The target is a Clp R domain-containing protein from Mycobacteriaceae.

Target sequence: MMVAGAPLPRGDMSTAQLARALGTLDESAKAAVTAAHYEAYRYGSGFLGSVHLLLGLLADTGEPMTSSLTRNGAAPEIIRSHFEQVYGAQSHDPPHVMHLPYNLHAKAILINAANCSCGCGTSHTGTDDLWRALADAVGSVATRVLAELGQLGHVHRGLPERAKGCRPSQR

Starting nanobody, numbered sequentially like the target: EVQLVESGGGLVQAGGSLGLSCSASGLISEFTMLGWYRQAPGKQREFVARITTAAFTNYADTVKGRFTISRDNAKNTVYLQMNSLKPEDTAVYYCSSQDEDYERYWGQGTLVTVSS

A model of the two together, with the target as the first chain:
Amino acid sequence: MMVAGAPLPRGDMSTAQLARALGTLDESAKAAVTAAHYEAYRYGSGFLGSVHLLLGLLADTGEPMTSSLTRNGAAPEIIRSHFEQVYGAQSHDPPHVMHLPYNLHAKAILINAANCSCGCGTSHTGTDDLWRALADAVGSVATRVLAELGQLGHVHRGLPERAKGCRPSQR
Amino acid sequence: EVQLVESGGGLVQAGGSLGLSCSASGLISEFTMLGWYRQAPGKQREFVARITTAAFTNYADTVKGRFTISRDNAKNTVYLQMNSLKPEDTAVYYCSSQDEDYERYWGQGTLVTVSS
Repeated sequence: MMVAGAPLPRGDMSTAQLARALGTLDESAKAAVTAAHYEAYRYGSGFLGSVHLLLGLLADTGEPMTSSLTRNGAAPEIIRSHFEQVYGAQSHDPPHVMHLPYNLHAKAILINAANCSCGCGTSHTGTDDLWRALADAVGSVATRVLAELGQLGHVHRGLPERAKGCRPSQR
Repeated sequence: EVQLVESGGGLVQAGGSLGLSCSASGLISEFTMLGWYRQAPGKQREFVARITTAAFTNYADTVKGRFTISRDNAKNTVYLQMNSLKPEDTAVYYCSSQDEDYERYWGQGTLVTVSS
């Protein structure tokens, strides 16, 4: 039973696990998560989910995966338009950006990205770690959007191989 | 699964008001968005309004200032107060729920007819 391509944490992903995952983000990954909060407000969801993380990662058009998607026919505006049209998401002018609760998929993506980073001999979670965890989040809105646009395989192929010893935390 | 039952549709004169309600049951979470869509004859179904459990609201530009969405979380009921109605508001109004995975459920619809 998996929601994000990894086992769901037992119902109560601890505040400590999420806080640790957020604390290991490098500058570019922090910016992506900040942008994801803006996206969640823009679509009036009341929570931060996988698709908001996807849109947050896409906010930096110079980021390697974003550039790669653009070359493969799925520029950020194409992905955003697909989300809006297919999922009925309505954009609005956002109010002042504030943090929102993360849903289960978003928490799992963040925690899994951090667990892989820790196992790779680094102390920081980068945007490629976020992309990997996001692309592995089977059943999430983010992977559904990417798959519907024919891009999920492209994202997987464009990511560096997971380093030896990198794996999600075992329970 | 979510079940949605609308009520309150009917015939009203232009300039008038009408209130719709929709009772939601089944798997409803703190992240479930409730809302209203409408479909006029020969047209595509279009977004009208949405509300979260924290009462964040969004409206289509065509209804802003005239329609008000509200929700009673204890009853899992969403309401649409429609004021200053116009003939172009004539449509079947559908209650909708969308969960945190954007899975959408629909009610059967209730007809609103606005006469000139």

Nothing here is measured: every structure and every effect on binding is a prediction.

## Design 1

Do F31V, R50M and Y59N together favour or disfavour binding? They are predicted to disfavour it. In the baseline, the starting nanobody, F31 in CDR1 rests against target F47, P101 and N103. In CDR2, R50 hydrogen-bonds to the target's Y43 backbone and Y59 grazes its H92. The variant cannot be placed reliably, leaving the cause open.

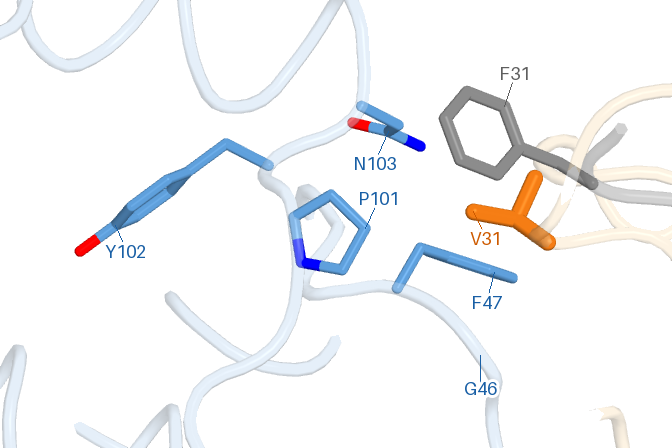
F31V near target F47, P101 and N103, with the old side chain gray, the new one orange and target residues blue. The close-ups each come from a single predicted structure, whose polar contacts are dashed; the discussion ignores those that don't recur across predictions.

## Design 2

How does the F56Y, Y102K variant fare against the baseline? It fares far worse in the model, with no trustworthy pose. F56 in CDR2 only skims the target, but the nanobody's Y102 in CDR3 lies against target F83, Y87 and V141. A charged lysine probably suits that hydrophobic, helical patch poorly.

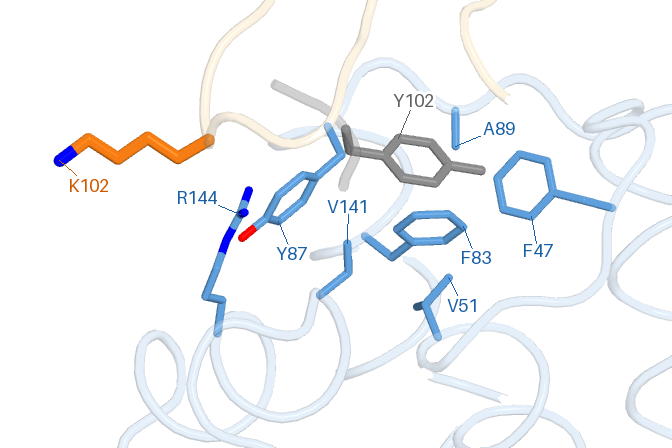
Y102K, laid onto the baseline pose, near target F83, Y87 and V141.

## Design 3

Does the T52N, E100D variant bind less or more avidly? More avidly, by prediction, and it becomes the baseline. In CDR3, D100 keeps glutamate's contact with target F47 and hydrogen bond to N103. In CDR2, N52 trades packing on target G46 for a light brush along G44–G46, while R50 gains a bond to the target's Q90 backbone. Neither mutation can claim the gain alone.

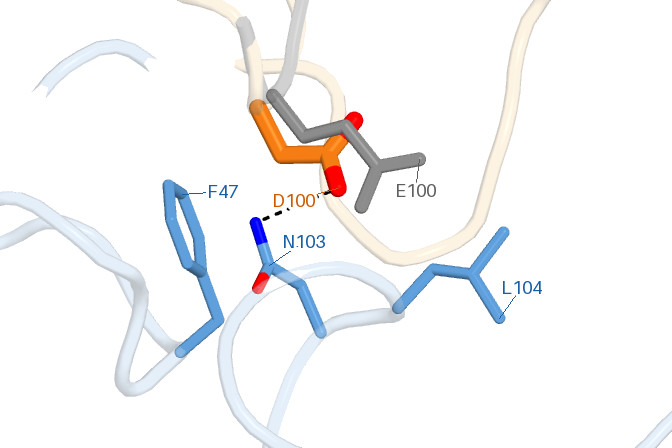
E100D beside target F47 and N103.

## Design 4

Does the F56I, D101N variant lose affinity? No, predicted affinity is about preserved, and the baseline stays. Position 56 loses touch with target V97, and R50 loses its Q90 bond. In CDR3, N101 keeps its backbone bond to target R144 and adds a bond to the G139 backbone, so the changes may cancel.

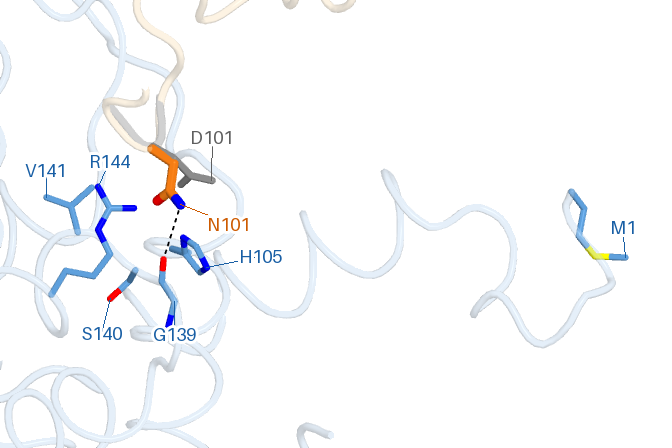
D101N near target G139 and R144.

## Design 5

Does the F56I, D100E variant retain less affinity than the baseline? Yes, it is expected to retain less. Position 56 moves from target V97 to M98, while E100 keeps target F47 but loses N103. Since F56I also appears in the neutral design 4, suspicion falls on glutamate, whose extra length may make the N103 bond less dependable.

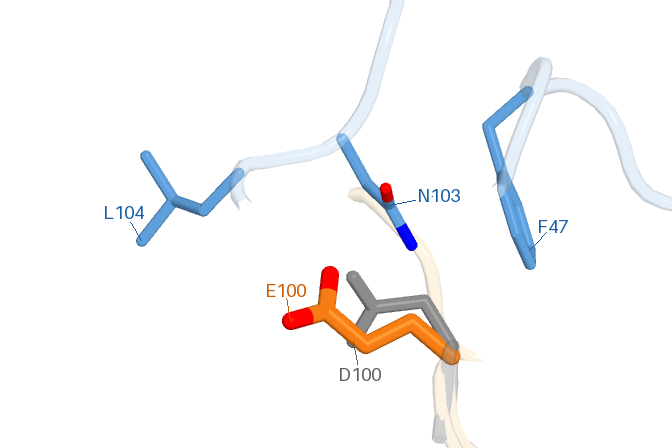
D100E beside target F47 and N103.

## Design 6

Do N58D and D100T push affinity up or down? Down, the model suggests. D58 in CDR2 still sits against target H92, but T100 loses target N103, and R50 lets go of Y43. Threonine may lack the reach and carboxylate that suit N103, though N58D could contribute.

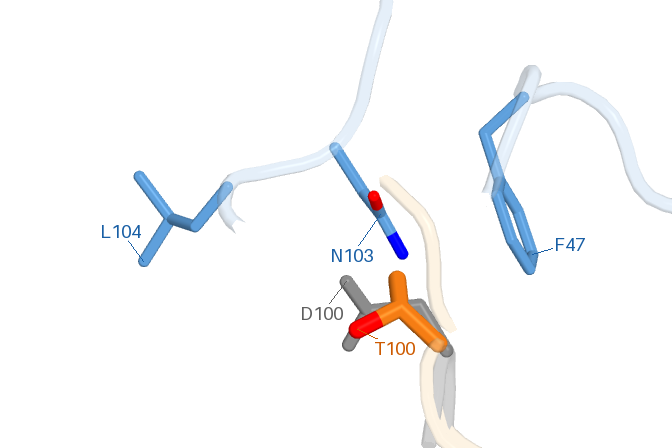
D100T beside target F47 and N103.

## Design 7

Do N58H, Y102A and R104H favour or disfavour binding? They strongly disfavour predicted binding, and no reliable pose emerges. In the baseline, N58 meets target H92, and R104 in CDR3 skims Y87 and G88. Alanine removes the ring lying against target F83 and Y87, plausibly the largest loss.

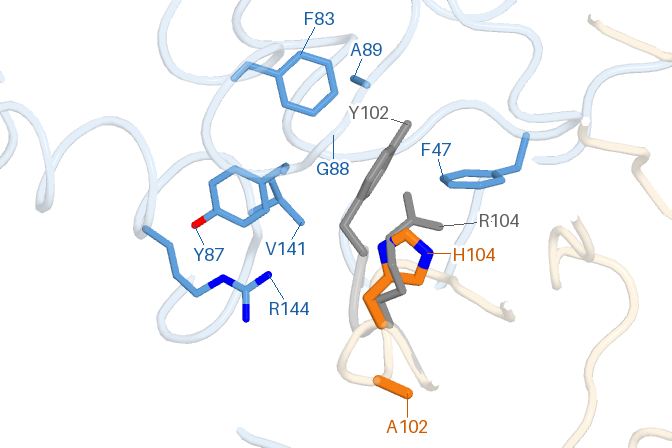
Y102A and R104H, laid onto the baseline pose, near target F83, Y87 and G88.

## Design 8

How does the N52H, D101Y, E103D, R104Y variant fare? Its computed binding is worse. H52 settles on target G46, Y101 adds packing on H105, D103 keeps the salt bridge to R144, and Y104 still only grazes Y87. However, R50 and Q98 lose their bonds to the target's backbone, suggesting that the bulkier rings disturb the wider fit.

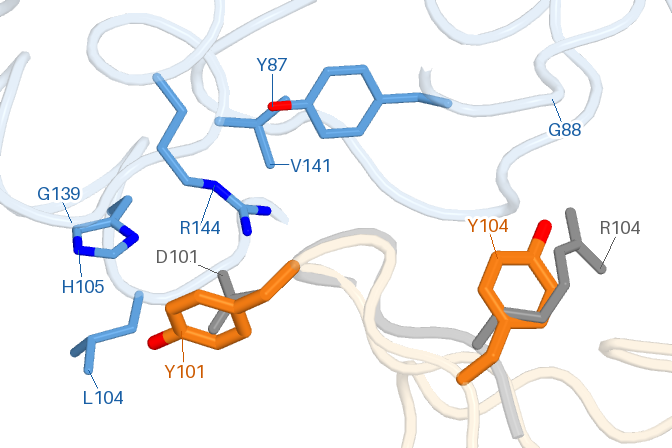
D101Y and R104Y near target Y87, H105 and R144.

## Design 9

Does the N58D, Q98P variant bind less or more avidly? Far less avidly, by prediction, and its placement is uncertain. Baseline N58 contacts target H92, while Q98 in CDR3 hydrogen-bonds to the Y87 backbone. Proline cannot donate a hydrogen bond and may distort the loop, which could explain a steeper fall than in design 6.

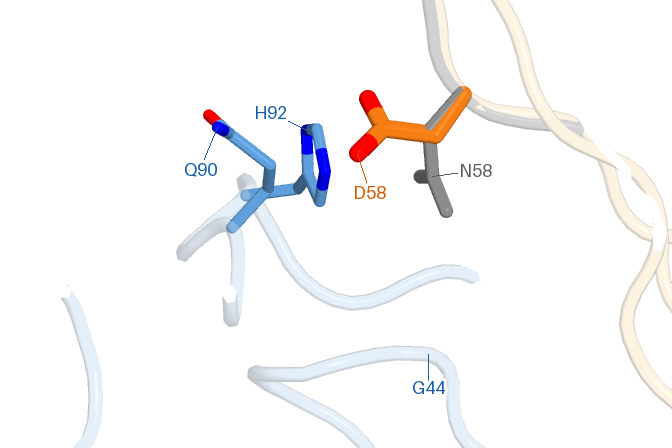
N58D, laid onto the baseline pose, near target Q90 and H92.

## Design 10

Does the N52E, F56N variant lose affinity? Yes, modelled affinity is lost. E52 leans on target G44, but the polar N56 gives up V97. The nanobody's Y102 gains a bond to target S45, while R50 loses those to Y43 and Q90. A negative charge may sit poorly beside the backbone carbonyls of this glycine-rich target loop.

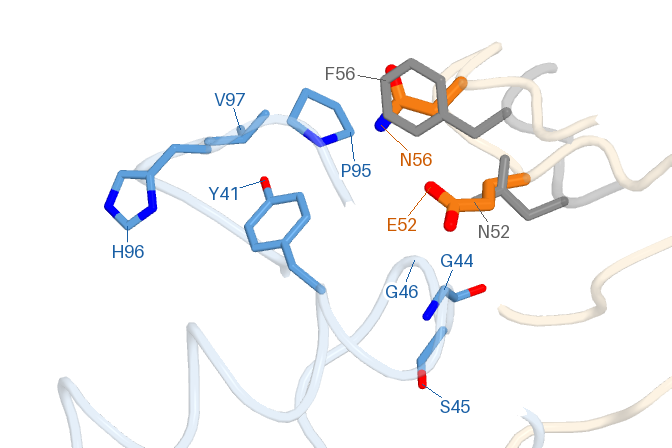
N52E and F56N near target G44, G46 and V97.

## Design 11

Does the F31Y, N58I variant retain less affinity? No, it is predicted to retain about the same, so the baseline stands. Y31 keeps target F47 and N103 but loses P101. I58 extends from target H92 to Y43 and Q90, while R50 loses a bond to H92. Gains and losses appear to balance.

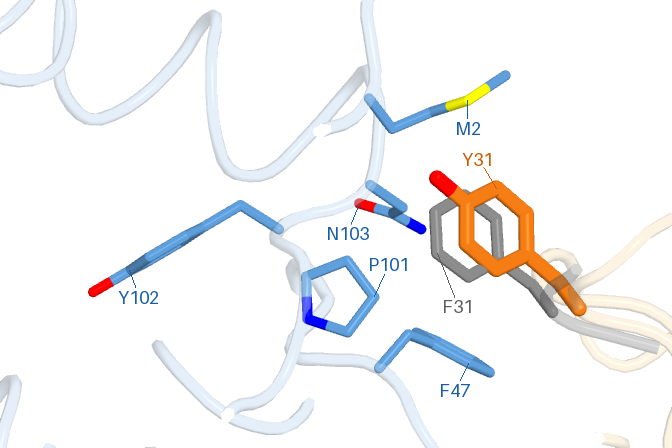
F31Y near target F47, P101 and N103.

## Design 12

Do A54L, F56I, D101N and Y102W push affinity up or down? Up, in the model, making this the baseline. In CDR2, L54 reaches target G46 where alanine had no stable contact, and I56 shifts from V97 to Y41. N101 keeps the backbone bond to R144. W102 covers A89 and V141 as well as F83 and Y87. Since F56I with D101N is neutral in design 4, the larger ring and the leucine are the likelier contributors.

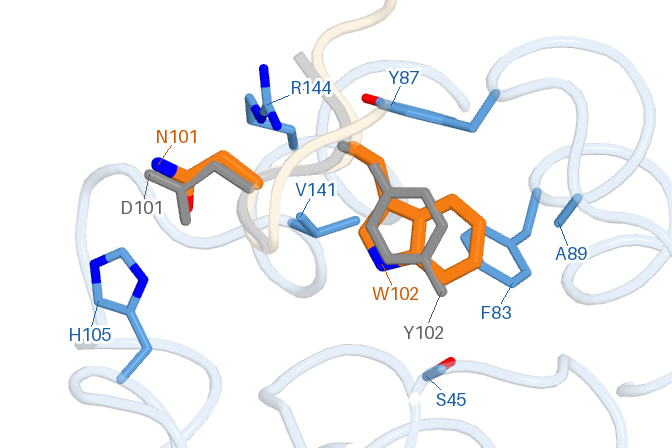
Y102W and D101N near target F83, Y87, A89, V141 and R144.

## Design 13

Do R50T and T53N favour or disfavour binding? They are computed to favour it, and both are carried forward. T50 gives up arginine's hydrogen bonds to target Y43, Q90 and H92, and the nanobody's M33 leaves S45. Position 53 in CDR2, previously without a stable contact, now lies against target G46 and bonds to its backbone. Glycine leaves backbone exposed, which probably suits asparagine's amide.

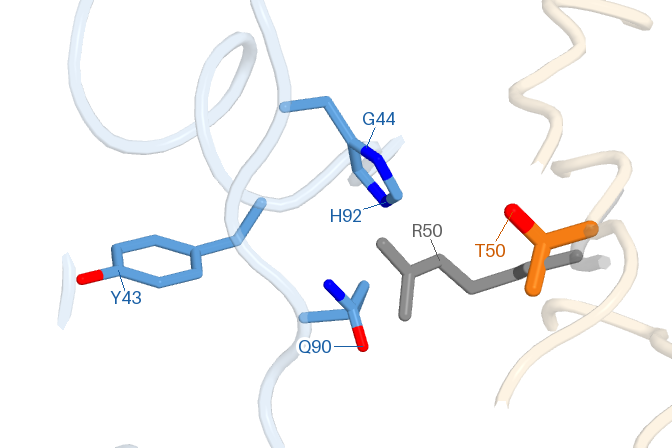
R50T near target Y43, Q90 and H92.

## Design 14

How does the L54P, N58D variant fare? Its predicted binding is far worse. D58 stays on target H92, but the nanobody's framework F47 leaves it. P54 loses target G46, as does N52, and N53 loses its bond there. Proline's rigid backbone may reshape CDR2.

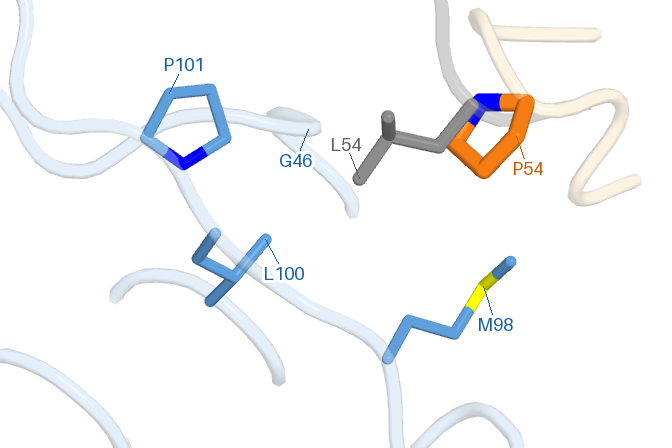
L54P near target G46, M98 and L100.

## Design 15

Does the T32N, M33L, Q98H variant bind less or more avidly? More avidly, the model indicates, and it becomes the baseline. Local contacts hardly explain why. In CDR1, position 32 remains without a stable contact and position 33 still grazes target Y43 and G44, while H98 keeps the Y87 backbone bond. The benefit may be indirect: I56 firms up against target Y41, D100 adds a backbone bond to N103, and N101 bonds to G139.

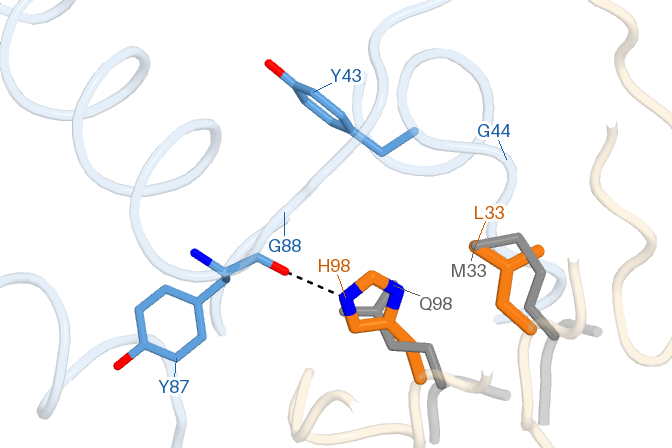
Q98H and M33L near target Y43, G44 and Y87.

## Design 16

Does the L33T, T50R, D100E variant lose affinity? Yes, predicted affinity falls sharply. T33 only brushes target G44. R50 regains its bonds to the Y43 and Q90 backbone, but N52 loses S45 and G46, and E100 again loses N103. Arginine may keep CDR2 from seating closely, though the mutations cannot be separated.

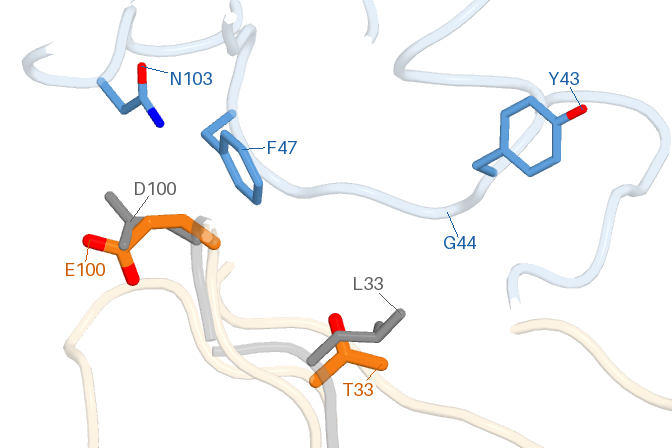
D100E and L33T near target G44, F47 and N103.

## What the target wants

Design 15 is the best overall, with a confidently modelled interface and far better predicted binding than the starting nanobody.

Its sequence: EVQLVESGGGLVQAGGSLGLSCSASGLISEFNLLGWYRQAPGKQREFVATINNLAITNYADTVKGRFTISRDNAKNTVYLQMNSLKPEDTAVYYCSSHDDNWERYWGQGTLVTVSS

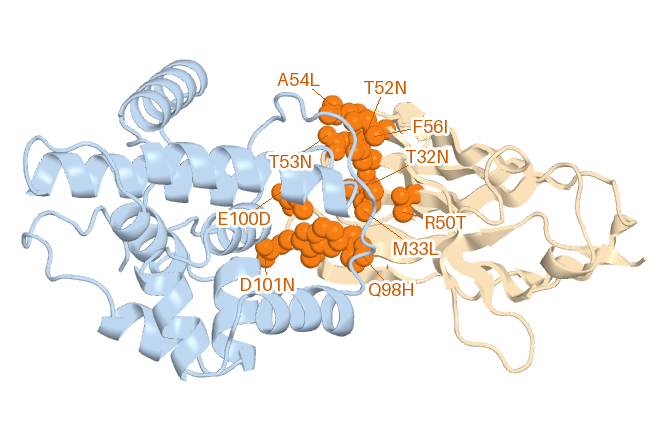
The final complex, with the target pale blue, the nanobody pale orange and side chains that differ from the start as orange spheres.

In CDR3, the predictions favour a large aromatic at 102, with tryptophan covering target Y43, V51, F83, Y87, A89 and V141. They favour aspartate at 100 for target N103, and the best design also has a hydrogen-bonding side chain at 98 for the Y87 backbone, asparagine at 101 for the G139 and V141 backbone, and an acid at 103 for R144.

In CDR2, they favour asparagines at 52 and 53 for the exposed backbone of target G44–G46, a small residue at 50, and hydrophobic side chains at 54 and 56 against target G46 and Y41. An aromatic at 31 in CDR1 covers target F47.

They argue against lysine or alanine at 102, proline at 54 or 98, glutamate or threonine at 100, and aspartate at 58, although each of these appears only alongside other mutations.